# Editing a minibinder against a cyanobacterial transposase domain

The target is a transposase helix-turn-helix domain-containing protein from Cyanophyceae, possibly a single domain of it.

Target sequence: MRYRQALKMSTSDFKRTYGVSQETFQKMIEVVLKAKIGKRGCHSKLSIPDQILLTLQYLREYRTFFHIAQDWGVHESTAYRIVRRIEDVLIKSEEFRLPSQRQLQKSG

Starting minibinder, 91 residues: MSEENKEYLLAFLNYIAAELAKKKLSQTEKRKWLRIFFLYQFVSDGDGDEAIERIMSNLKKILKKKYTKILDELEESDNPQIRESARKIRQ

A model of the two together, with the target as the first chain:
């Protein structure tokens, strides 16, 4: 499902589909845009939000790059490069970390 | 029960996060931890024990030998609920 169609989803349906809240997804967009990843080798077929959705589908379901590539209409190598670039940007940002002791206290 | 298992999973993830803070990680290792972050996102919606079991199975695959070591450490936790959850998950 492409980004424009995903914008029409309810908050609940979006979370069920992609595994993150729309708020987290918007944060991912902000982080990737600030990293200027799209300006160095922009894929004309997939916008930055589309590349993030592709990456979430990969991370959520453990699908092969072949299946992801078929779903998104790109070559397998392109899907691999997208996922790797998005992962590297998200890691460098340090905005997407495992829960802390503060998170555990809120859960209890 | 699912609240106890959620608390245990968070303790497990916090132990991993503390170990990450002590080490220089390769890019491959950092990608593994990003994947674990997203697996945790699924649990945060309050899914039942089945979702927690699936996440623990994935953690076992990702962590391999380290998985058992972390379980051993959690069985020695000062928190009785964490100790009990660790014993149940090992069974």
């Amino acid at each position: 499902m492409r980004y424009r169609q995903a914008l029409k989803m309810s908050t609940s349906d979006f979370k069920r589909t992609y595994g993150v809240s729309q708020e987290t997804f918007q944060k991912m967009i902000e982080v990737v845009l600030k990293a200027k990843i799209g300006k160095r080798g922009c894929h004309s077929k997939l916008s930055i939000p589309d590349q993030i959705l592709l990456t979430l589908q990969y991370l959520r379901e453990y699908r092969t790059f072949f299946h992801i590539a078929q779903d998104w209409g790109v070559h397998e190598s392109t899907a691999y490069r997208i996922v790797r670039r998005i992962e590297d940007v998200l890691i460098k940002s340090e905005e997407f970390r495992l829960p802390s002791q503060r998170q555990l206290q809120k859960s209890g | 029960m699912s609240e106890e298992n959620k608390e245990y999973l968070l303790a497990f993830l916090n132990y991993i996060a503390a170990e990450l803070a002590k080490k220089k990680l390769s890019q491959t290792e950092k990608r593994k931890w990003l994947r674990i972050f997203f697996l945790y996102q699924f649990v945060s919606d309050g899914d039942g024990d089945e979702a927690i079991e699936r996440i623990m199975s994935n953690l076992k695959k990702i962590l391999k030998k380290k998985y058992t070591k972390i379980l051993d450490e959690l069985e020695e936790s000062d928190n009785p609920q964490i100790r009990e959850s660790a014993r149940k998950i090992r069974q």

The site spans target helices and loops, with a hydrophobic patch (V20, M28, L56, L59, L90), charged residues (R60, R84, E87, D88) and a loop containing F96, R97 and L98. The starting binder meets it mainly through helix 2. Nothing here was made or tested: all structures and binding effects are computed.

## Trial 1: A11D

A11D, in binder helix 1, is predicted to stabilize the complex greatly. Neither alanine nor aspartate holds a steady target contact. The pose shifts: binder L13 meets target L98 and binder R54 hydrogen-bonds to the target R60 backbone, while binder I36, Y40 and D45 lose contacts. The benefit appears indirect. A11D enters the working design.

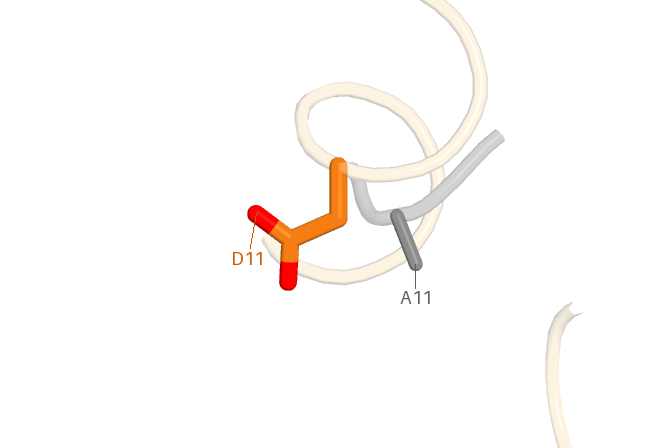
A11D, with the old side chain gray and the new one orange; target residues, blue in these close-ups, are too distant to appear. These views use one predicted model apiece and draw its polar contacts as dashes; some don't hold up in repeat predictions, and the text doesn't count them.

## Trial 2: N14D

With N14D in helix 1, predicted binding is weaker. Asparagine grazes target L98, P99 and S100, whereas aspartate brushes Q101 and L104 in a shifted pose. Binder A17 replaces L13 against target L98. A negative charge may be unwelcome beside this partly nonpolar loop. N14 stays.

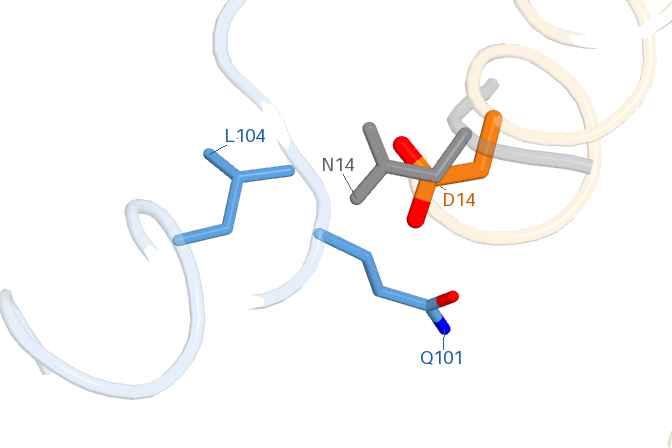
N14D near target Q101 and L104, with the old binder overlaid on the new pose.

## Trial 3: F38I

F38I, in helix 2, is computed to be unfavorable. Phenylalanine lies against target M28, L59 and L90. As the pose shifts, isoleucine keeps L59 and finds L56 but loses the others. The shorter, branched side chain probably cannot span the hydrophobic patch, and F38 remains.

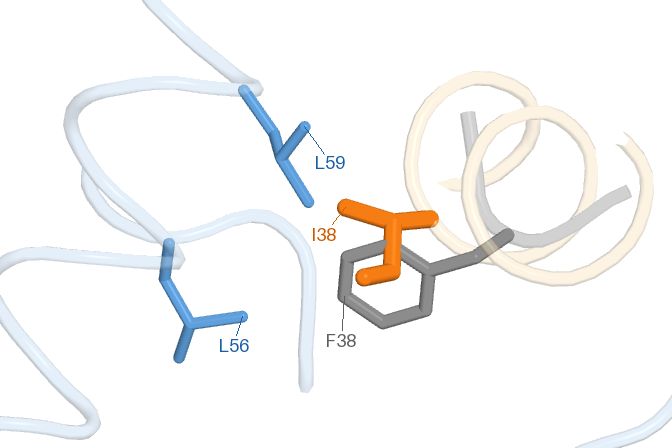
F38I with target L56 and L59, the old binder superimposed on the new pose.

## Trial 4: N58R

N58R in helix 3 makes the design less likely to bind, by the model. Neither residue contacts the target steadily in this comparison, and the binder adopts a different pose. Local contacts do not explain the loss. The edit is set aside.

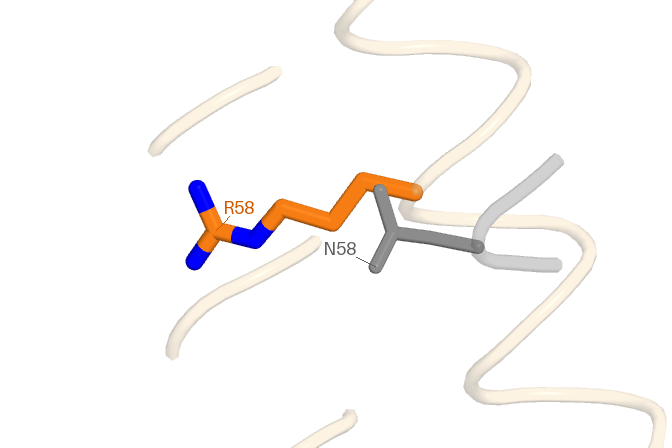
N58R, with the old binder overlaid on the new pose and no target residue close enough to draw.

## Trial 5: D45Y

For D45Y in helix 2, predicted binding is reduced. Aspartate only skims target K15 and G19, while tyrosine rests against R16 in a shifted pose. That contact may not repay the loss of an acid near basic target residues. The working design keeps D45.

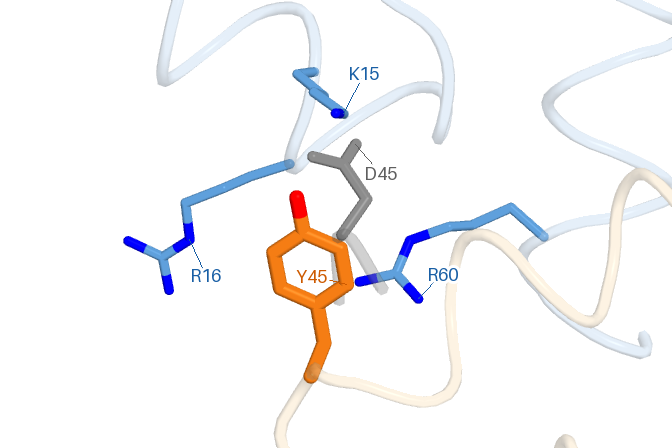
D45Y near target K15, R16 and R60, with the old binder laid over the new pose.

## Trial 6: W33K, D45E and N58R

With W33K and D45E in helix 2 and N58R in helix 3, predicted binding is stronger. Position 33 has no steady target contact before or after. Where D45 made only glancing contact, the longer E45 lies against target V20 and hydrogen-bonds to T24 and to both the side chain and backbone of S21. R58, unlike N58, hydrogen-bonds to the target Y58 backbone and leans on Y62.

The pose shifts, bringing binder D47 to target S12 and R16 and binder E50 into a salt bridge with target R60. The L13 and R54 contacts from trial 1 disappear. No single edit can take the credit, and N58R alone was computed to be unfavorable. All three are carried forward.

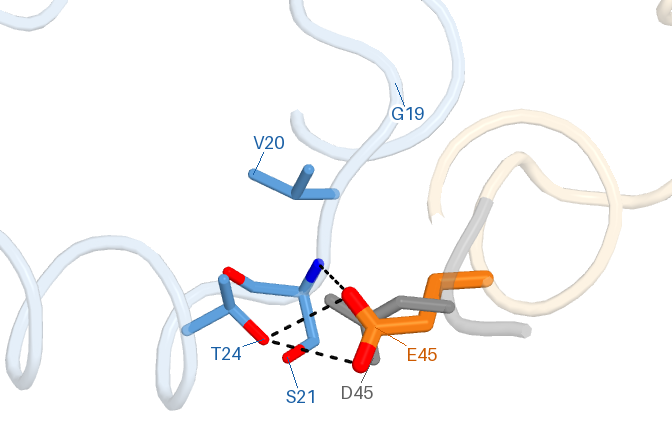
D45E with target G19, V20, S21 and T24.

## Trial 7: A21K

A21K, in helix 1, is predicted to destabilize the complex markedly. Neither side chain engages the target steadily, yet binder D47 loses target S12 and R16, and binder E50 loses its salt bridge. Why the effect reaches these residues is unclear. Alanine stays.

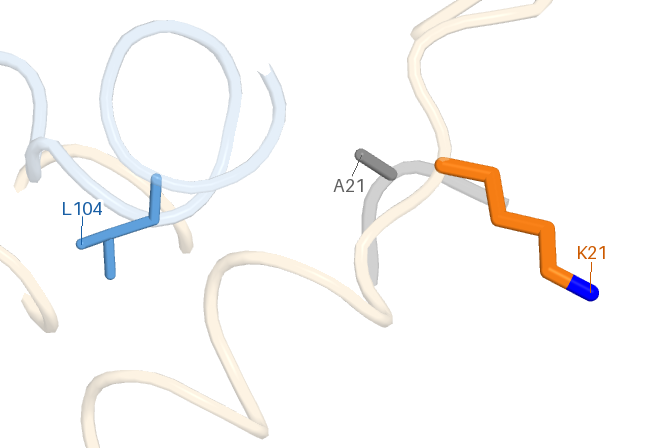
A21K near target L104.

## Trial 8: R35M

Predicted binding is much weaker with R35M in helix 2. Arginine rests against target L59 and forms a salt bridge with E87; methionine preserves only the L59 contact. Binder R31 also stops packing against target R84 and E87. The position seems to need charge as well as a long aliphatic stem, and R35 is retained.

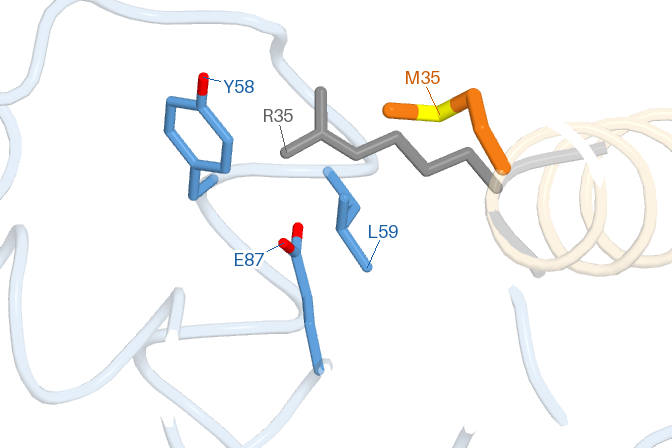
R35M with target Y58, L59 and E87.

## Trial 9: L39M

L39M, also in helix 2, is computed to be unfavorable. Leucine grazes target L59, and methionine instead grazes Y62. Binder E45, D47 and E50 lose polar links to target T24, S12 and R60, respectively, so the cost may lie away from the edit. L39 stays.

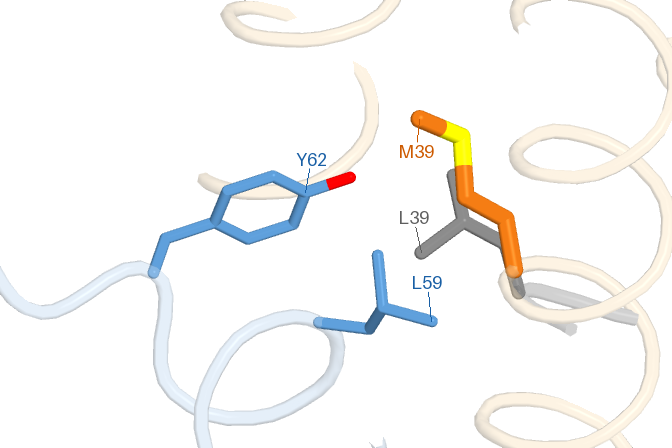
L39M near target L59 and Y62.

## Trial 10: F38Y

By the model, F38Y leaves the design less likely to bind. Tyrosine hydrogen-bonds to the backbones of target Y18 and L56 and adds packing around G19, V20 and R60, but gives up phenylalanine's contacts with M28 and L90. Binder F42 also loses target V20 and L59. As with isoleucine, leaving M28 and L90 may cost more than the new contacts return. The edit is dropped.

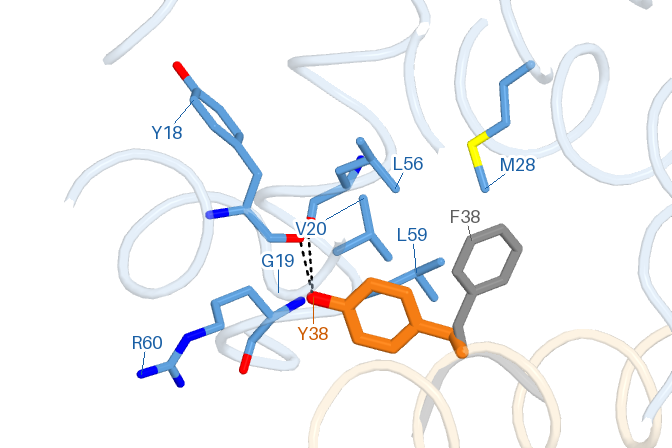
F38Y among target Y18, G19, V20, M28, L56, L59 and R60.

## Trial 11: F37Y

With F37Y in helix 2, predicted binding is improved. Both rings sit against target F96, R97 and L98. The hydroxyl might suit a partly exposed position, but no new hydrogen bond appears, and the contacts leave the gain unexplained. Y37 joins the working design.

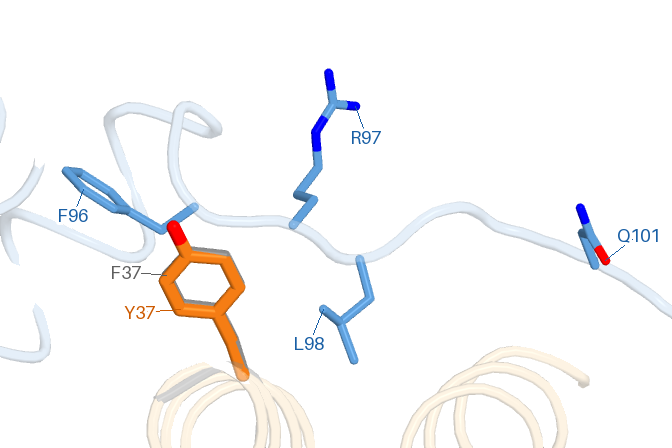
F37Y with target F96, R97, L98 and Q101.

## Trial 12: F42S

F42S, in helix 2, is predicted to destabilize the complex. Phenylalanine covers target G19, V20, L56, L59 and R60. Serine retains only G19, adding a backbone-to-backbone hydrogen bond. The pose shifts, and binder E45 loses target V20 and S21. Removing the ring probably leaves hydrophobic surface uncovered. F42 is kept.

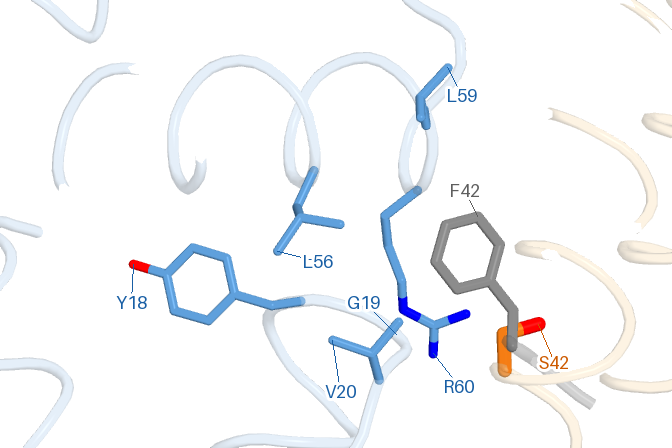
F42S with target Y18, G19, V20, L56, L59 and R60.

## Trial 13: N14D

On the current working design, N14D is computed to be strongly unfavorable. Light contacts with target L98 and P99 give way to one with Q101, and binder F42 loses target L56. These small changes hardly explain the size of the penalty, though its direction matches trial 2. Asparagine remains.

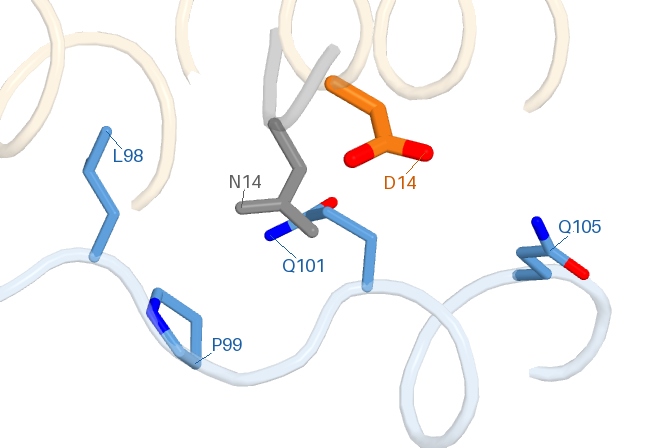
N14D near target L98, P99, Q101 and Q105.

## Trial 14: R58P

R58P leaves predicted binding greatly reduced. Arginine now hydrogen-bonds to the target R60 backbone and lies along R60 and Y62; proline keeps only Y62. Binder F42 also loses target V20, L56 and L59. Proline cannot donate that hydrogen bond and may distort helix 3. R58 stays.

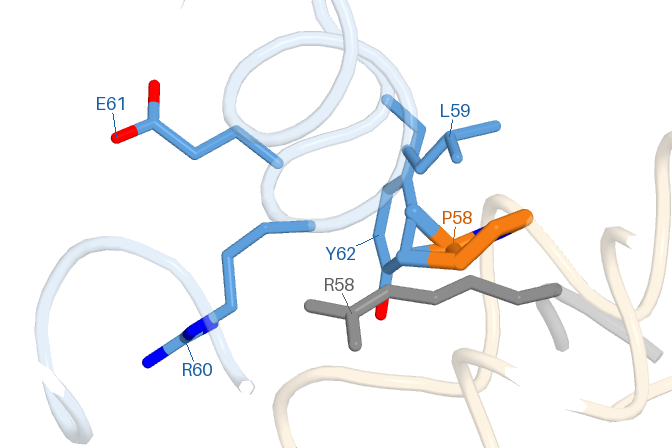
R58P with target L59, R60, E61 and Y62.

## Trial 15: A18L

Predicted binding is essentially unchanged by A18L in helix 1. Alanine skims target Q101 and leucine skims L104, so the added bulk apparently finds little to bury. The edit is not adopted.

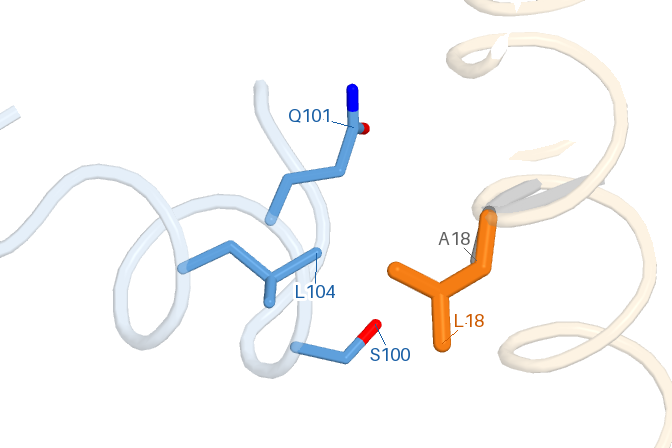
A18L near target S100, Q101 and L104.

## Trial 16: G48I

With G48I, in the loop after helix 2, the design is far less likely to bind, by the model. Glycine sits lightly against target R16 and R60, while isoleucine has no steady contact. The pose shifts, and binder F42 loses target V20, L56 and L59. The loop may depend on glycine's small size or backbone freedom. G48 remains.

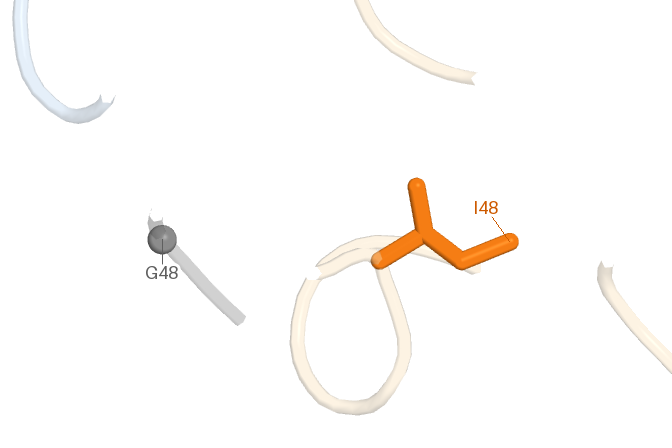
G48I, with the old binder overlaid on the new pose and no target residue near enough to show.

## The resulting design

The best design comes from trial 11 and carries A11D, W33K, F37Y, D45E and N58R. Its predicted binding is much stronger than that of the start, and its interface is modelled with confidence.

Final sequence: MSEENKEYLLDFLNYIAAELAKKKLSQTEKRKKLRIYFLYQFVSEGDGDEAIERIMSRLKKILKKKYTKILDELEESDNPQIRESARKIRQ

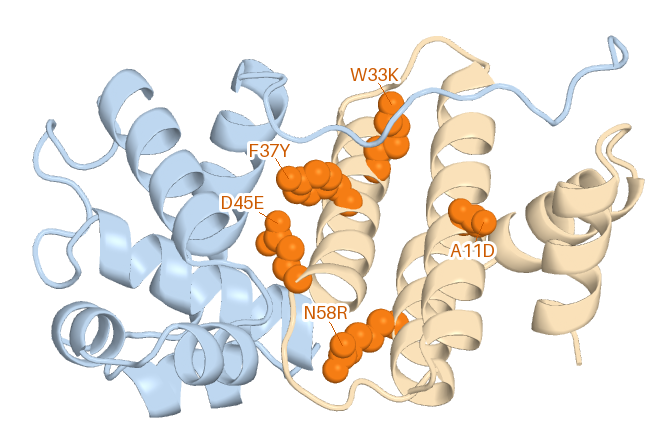
The final complex, with the target pale blue, the binder pale orange and side chains that differ from the start as orange spheres.

## What this target wants

The predictions favor an interface carried by helix 2. Binder F38 and F42 cover the hydrophobic patch around target L56 and L59, with F38 reaching M28 and L90. Position 37 prefers tyrosine to phenylalanine against target F96, R97 and L98. Position 35 favors arginine, which packs against target L59 while pairing with E87. Nearby, the unedited binder Q27 and R31 engage target D88, and L34 lies against L90 and I91.

At the other end, the favored arrangement places acidic binder residues against polar and basic target groups: E45 with S21 and T24, D47 with S12 and R16, and E50 with R60. Binder R58 meets target R60 and Y62, although its introduction was favorable only alongside W33K and D45E. Aspartate is favored at binder position 11 despite making no steady contact.

The predictions argue against shrinking F38 or F42, adding a hydroxyl to F38, or removing the charge at 35. They also disfavor binder D14, K21, M39, Y45, I48 and P58. Several of these edits disturb contacts elsewhere, so a new contact is best judged by what happens to the whole interface.